# Tuning a minibinder against an extensin-like domain

The surface this binder covers on the extensin-like C-terminal domain-containing protein is mostly loops, with a few strand residues among them. It offers a tryptophan, a valine and several histidines to pack against, along with charged side chains and exposed backbone. All structures and binding effects described here are computed, and none has been measured in the lab.

Target sequence: MNRLAVCAAVTVSAIALSAGQAATADPSPGRHGQAARHHAPAKPASESARLARSVLNAKGITYAKAHVSGTDKASLPQQNLVDVSNERLAKTSPWGHKKGARVALDTRMLNGVLRLGTQYHYKFEISEFVGGRHSRTSKHYAGRAVDVTWINGRHVGKRADHRGLMNACRKLGATLVLGPGDKDHDTHVHCQW

Starting binder, 63 residues: QQKKDDEEFLKKLEKFVEIFDKTDDQEKFSKAFILLNDNLKPKSPLQKELLKEVKKKYFSPDI

The binder has three helices. The end of helix 1 and the following loop meet target K158, helix 2 lies against target W150 and A66 to V68, and helix 3 leads into a tail near target D184 to H188. Each step mutates the incumbent, the best design so far.

Step 1. What does D24→E/I63→Q do? Binder D24, in the loop after helix 1, forms salt bridges with target R154 and K158, while the terminal I63 rests against target D184. Result: Predicted affinity is about the same, and the incumbent stays. The binder shifts, E24 loses both salt bridges and Q63 only grazes the target. Binder D62 gains a hydrogen bond and packing with target H134, which may offset the losses.

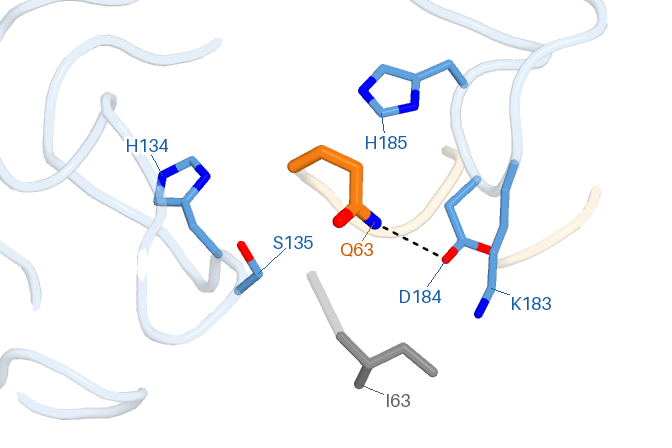
I63→Q near target H134, S135 and K183 to H185, with the old binder overlaid on the new pose (old side chain gray, new orange, target residues blue). In every panel, a dashed line is a polar contact in that particular model; the description keeps to bonds found in a majority of the models.

Step 2. How does F20→K fare? Binder F20, in helix 1, hydrogen-bonds to target K158 through its backbone. Result: The mutation is expected to reduce affinity sharply and is dropped. No reliable binding pose emerges. Lysine could make the same backbone bond, so the ring itself probably matters, perhaps by supporting the binder's fold.

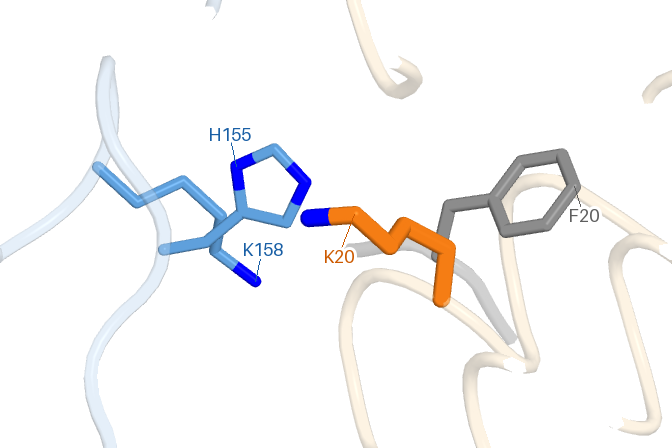
F20→K beside target H155 and K158.

Step 3. What about V17→I/F20→S, both in helix 1? Binder V17 has no consistent target contact, and F20 has its backbone bond to target K158. Result: This pair is expected to reduce affinity, so it is discarded. The binder cannot be placed with confidence. Losing the F20 ring is a plausible cause, though V17→I may contribute.

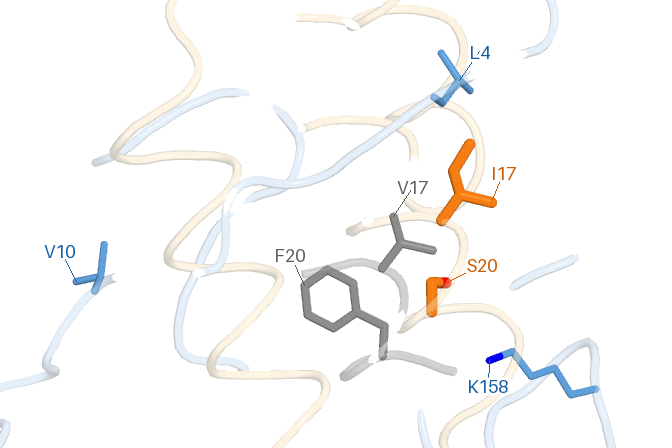
V17→I/F20→S with target L4, V10 and K158.

Step 4. What follows from F20→Y/Q26→E? Binder F20 bonds to target K158, while Q26, in helix 2, hydrogen-bonds to target T62 and E125 and lies against W150. Result: A large reduction in affinity is expected, and the incumbent holds. The pose becomes uncertain. A glutamate could repel target E125, but its effect cannot be separated from that of tyrosine's added hydroxyl.

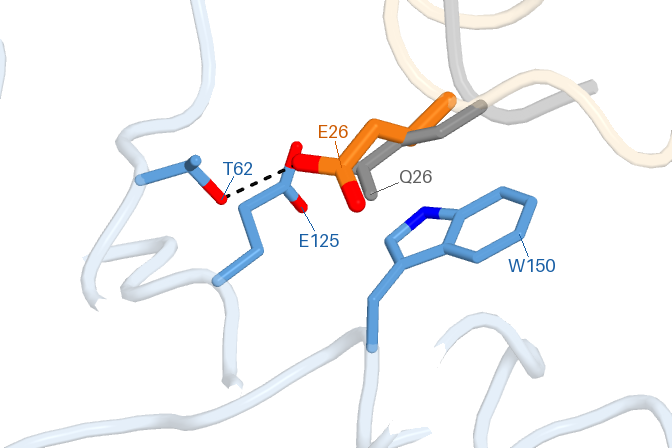
Q26→E with target T62, E125 and W150.

Step 5. What does I63→Q do alone? It replaces the binder's terminal isoleucine, which touches target D184. Result: Affinity is expected to hold steady, and the mutation is not kept. In a shifted pose, Q63 leans on target H185 and its backbone bonds to target S138, while binder N37 gains a hydrogen bond to the backbone of target H67. The tail seems to trade one set of contacts for a comparable one.

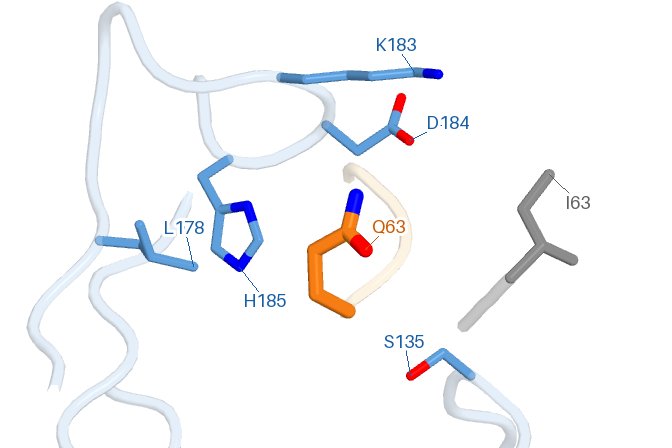
I63→Q near target S135, L178 and K183 to H185, with the old binder overlaid on the new pose.

Step 6. How does the binder respond to D38→N/S60→L? Its D38, in helix 2, has no regular target partner. S60, in the tail, hydrogen-bonds to and packs against target H188, and its backbone bonds to target T187. Result: The pair is expected to reduce affinity greatly and is set aside. There is no dependable pose to inspect. Losing serine's hydroxyl or aspartate's charge could be responsible.

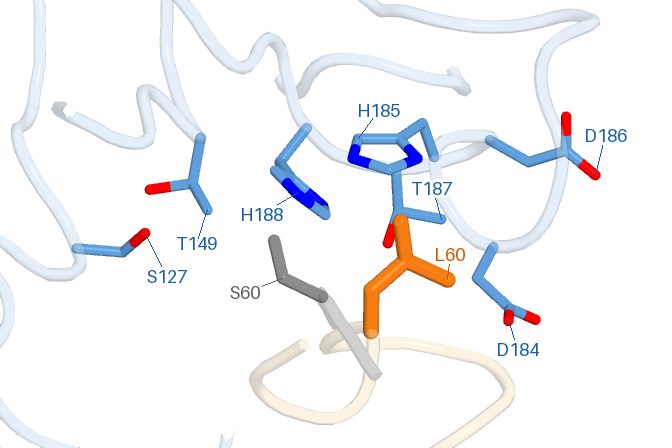
S60→L among target S127, T149 and D184 to H188.

Step 7. What happens with E14→M/F29→R? Binder E14, in helix 1, just brushes target A8, whereas F29, in helix 2, sits against target W150 and H155. Result: Predicted affinity falls steeply, leaving the incumbent in place. No convincing pose is found. Putting a charge where aromatic rings meet is the likelier cause, although neither mutation is tested alone.

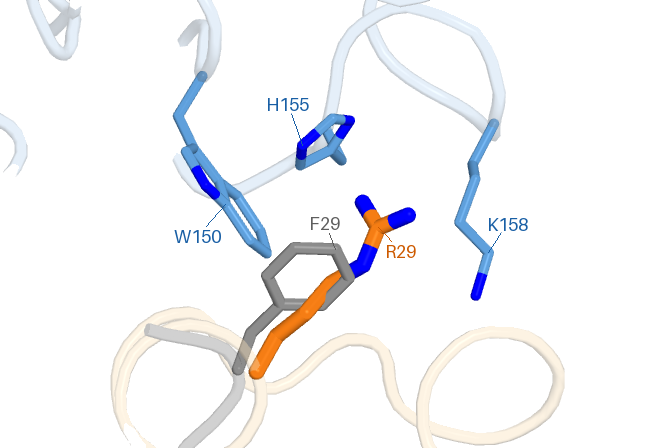
F29→R with target W150, H155 and K158.

Step 8. What is the effect of S60→Y? This tail serine contacts target T187 and H188. Result: Little change in affinity is expected, so serine stays. The pose shifts, and Y60 keeps the backbone bond to target T187 while packing against D184, D186 and T187. Binder N37 again reaches the backbone of target H67. A large side chain appears to fit, so bulk alone is unlikely to explain step 6.

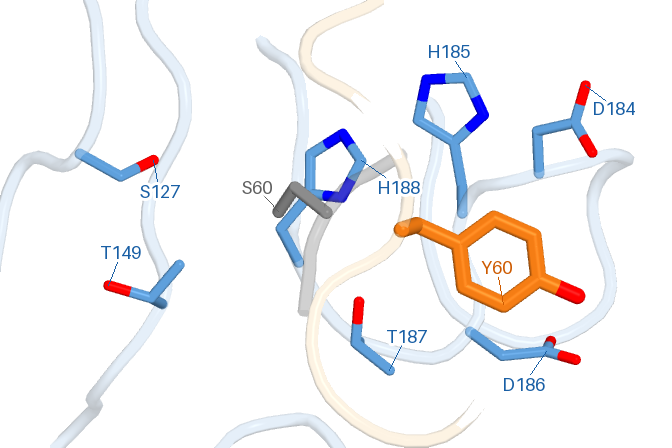
S60→Y among target S127, T149 and D184 to H188.

Step 9. How does F59→L play out? Binder F59, in helix 3, rests on target V68, and its backbone bonds to target T187. Result: Leucine is expected to enhance affinity greatly, and this design becomes the incumbent. L59 keeps the backbone bond but loses the V68 packing in this model. As the binder shifts, its N37 bonds to the backbone of target H67 and its D62 meets target G132. The smaller side chain may let the binder seat better. The N37 bond alone is an unlikely explanation, since it also appears in steps 5 and 8.

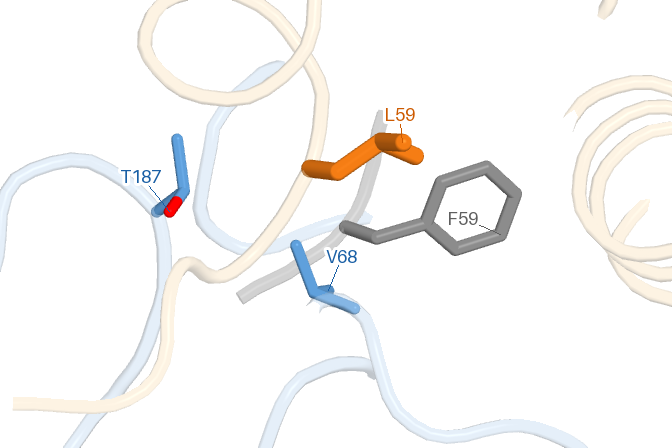
F59→L beside target V68 and T187.

Step 10. What does F33→L do to the new incumbent? Binder F33, in helix 2, covers target A66, H67 and V68. Result: Expected affinity is essentially unchanged, and F33 is retained. L33 touches target A66 and V68 but not H67, and binder L59 now reaches V68 as well. This patch seems to accept either hydrophobic side chain.

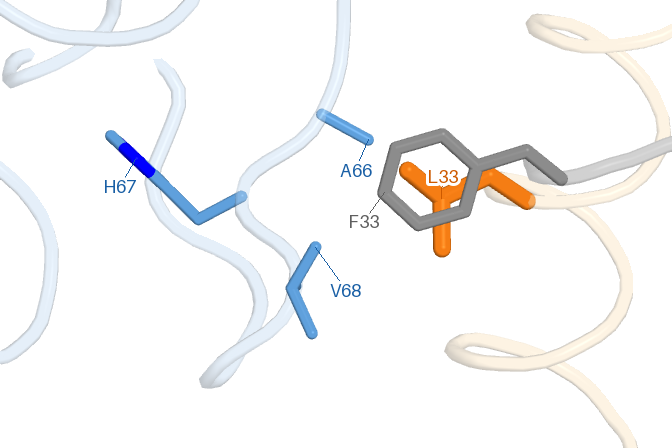
F33→L with target A66, H67 and V68.

Step 11. What about L59→A? The incumbent's leucine bonds to target T187 through its backbone. Result: Alanine is expected to reduce affinity substantially, so leucine remains. A59 only skims target V68 and T187. The pose shifts, and although binder Y58 gains a backbone bond to target H155, Q26 loses target E125 and F33 loses target H67. Position 59 seems to need intermediate bulk, with alanine too small to steady the binder.

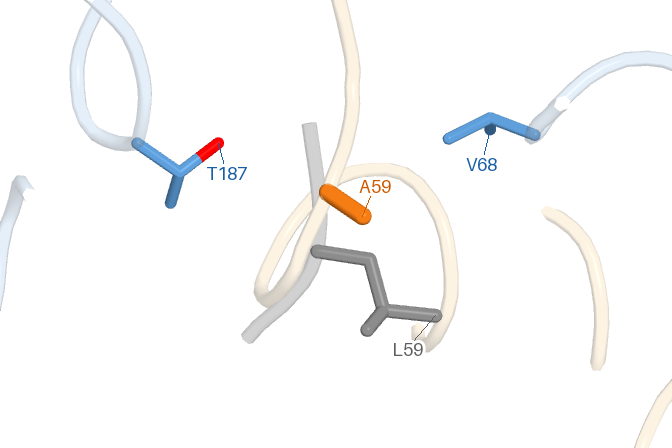
L59→A beside target V68 and T187.

Step 12. What comes of S30→K? Binder S30, in helix 2, makes no lasting contact with the target. Result: A steep loss of affinity is predicted, and the mutation is dropped. K30 forms a salt bridge with target E125, but the binder moves and its Q26 loses the hydrogen bond to target T62. The long lysine may disturb an arrangement worth more than the new charge pair.

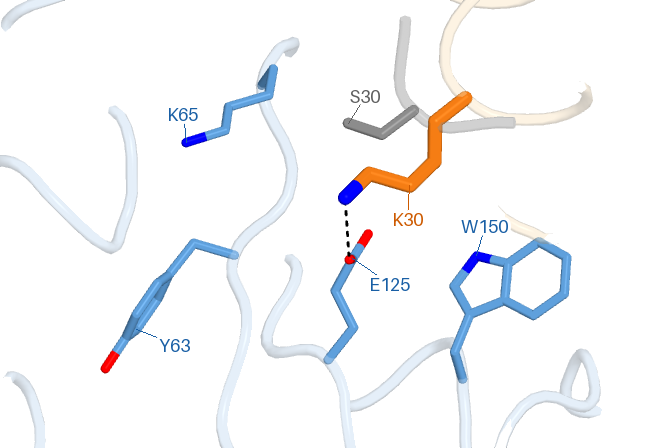
S30→K with target Y63, K65, E125 and W150.

Step 13. How does K15→S/T23→W fare? Binder K15, in helix 1, has no stable target contact, while the backbone of loop residue T23 bonds to target K158. Result: Together they are expected to reduce affinity sharply, and neither is kept. S15 still has no partner, and W23 loses the bond. In the shifted pose, binder P61 gains packing with target H188, but the tail loses hydrogen bonds to target H188 and R133. Tryptophan may distort the loop, or serine may weaken the helix.

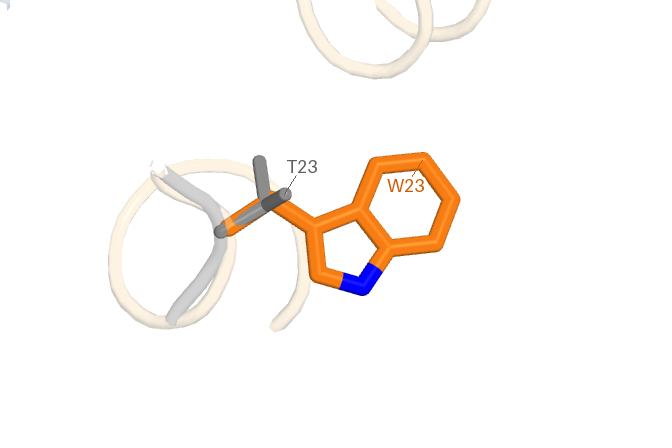
T23→W, with the old binder overlaid on the new pose.

Step 14. What does K31→E/P61→Q do? Binder K31, in helix 2, has no consistent target partner, and P61, in the tail, lightly brushes target V68, T187 and H188. Result: The pair is expected to enhance affinity, and both mutations join the incumbent. Q61 packs against target D184, while E31 makes no steady contact. Binder D62 loses hydrogen bonds to target S69 and R133 and its packing with G132. A more flexible tail or the altered charge might help, but the contacts do not settle it.

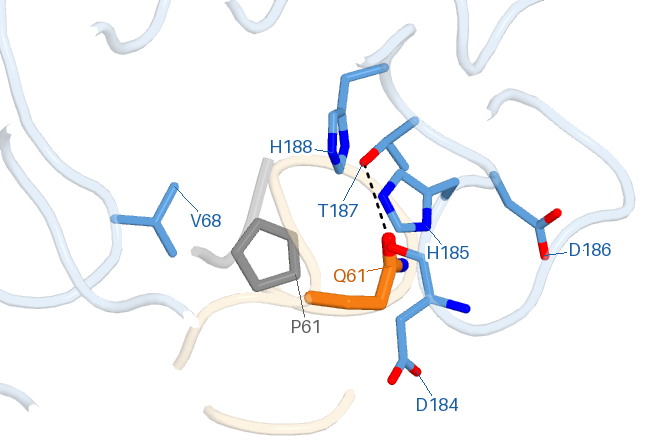
P61→Q with target V68 and D184 to H188.

Step 15. What happens when F33→L/I63→Q are combined? Binder F33 covers target A66 to V68, and the backbone of I63 now bonds to target R133. Result: Predicted affinity stays about level, and the incumbent stands. L33 gives up target H67, while Q63 hydrogen-bonds to target D184 and S135. As the pose shifts, binder D24 swaps target K158 for R159, and binder S60 takes over from L59 in bonding to target T187. These exchanges appear to cancel out.

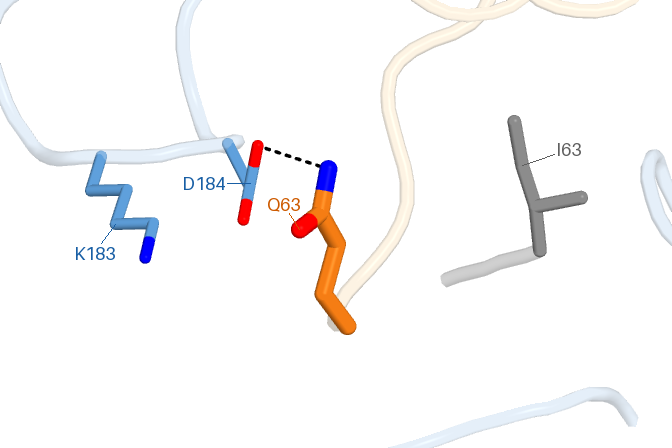
I63→Q beside target K183 and D184, with the old binder overlaid on the new pose.

The best design overall is that of step 14, carrying K31→E/F59→L/P61→Q. Its modelled interface is confident, and its predicted affinity is far above that of the starting binder.

Final sequence: QQKKDDEEFLKKLEKFVEIFDKTDDQEKFSEAFILLNDNLKPKSPLQKELLKEVKKKYLSQDI

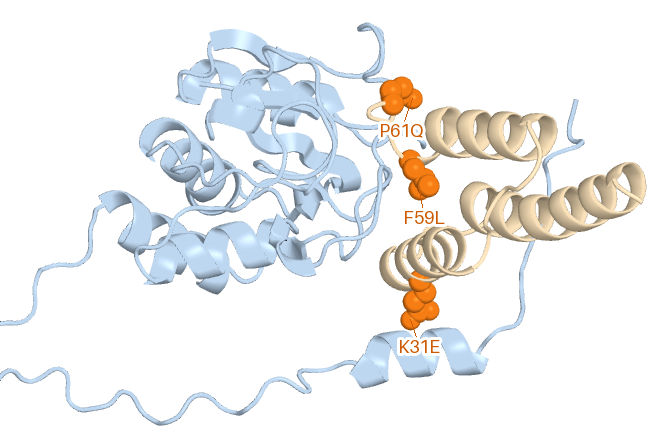
The final complex, with the target pale blue, the binder pale orange and the mutated side chains as orange spheres.

So what does this target want from a binder? The predictions favor a helix 2 with glutamine at 26 to hydrogen-bond to target T62 and E125, phenylalanine at 29 against target W150 and H155, and phenylalanine or leucine at 33 over target A66 and V68. The case for 26 and 29 rests on contacts and paired mutations. The clearest preference is at binder position 59, beside target V68 and T187, where leucine is strongly favored over phenylalanine and alanine.

They also favor keeping binder F20 and the nearby loop, where the backbones of residues 20, 21 and 23 and the charge of D24 hold target K158. The tail is more permissive, accepting tyrosine at 60 or glutamine at 63, and Q61 is favored together with E31. The changes to avoid, on these predictions, are lysine at 20 or 30 and alanine at 59. Serine or tyrosine at 20, tryptophan at 23, glutamate at 26, arginine at 29 and leucine at 60 are suspect too, though each appears only alongside another mutation.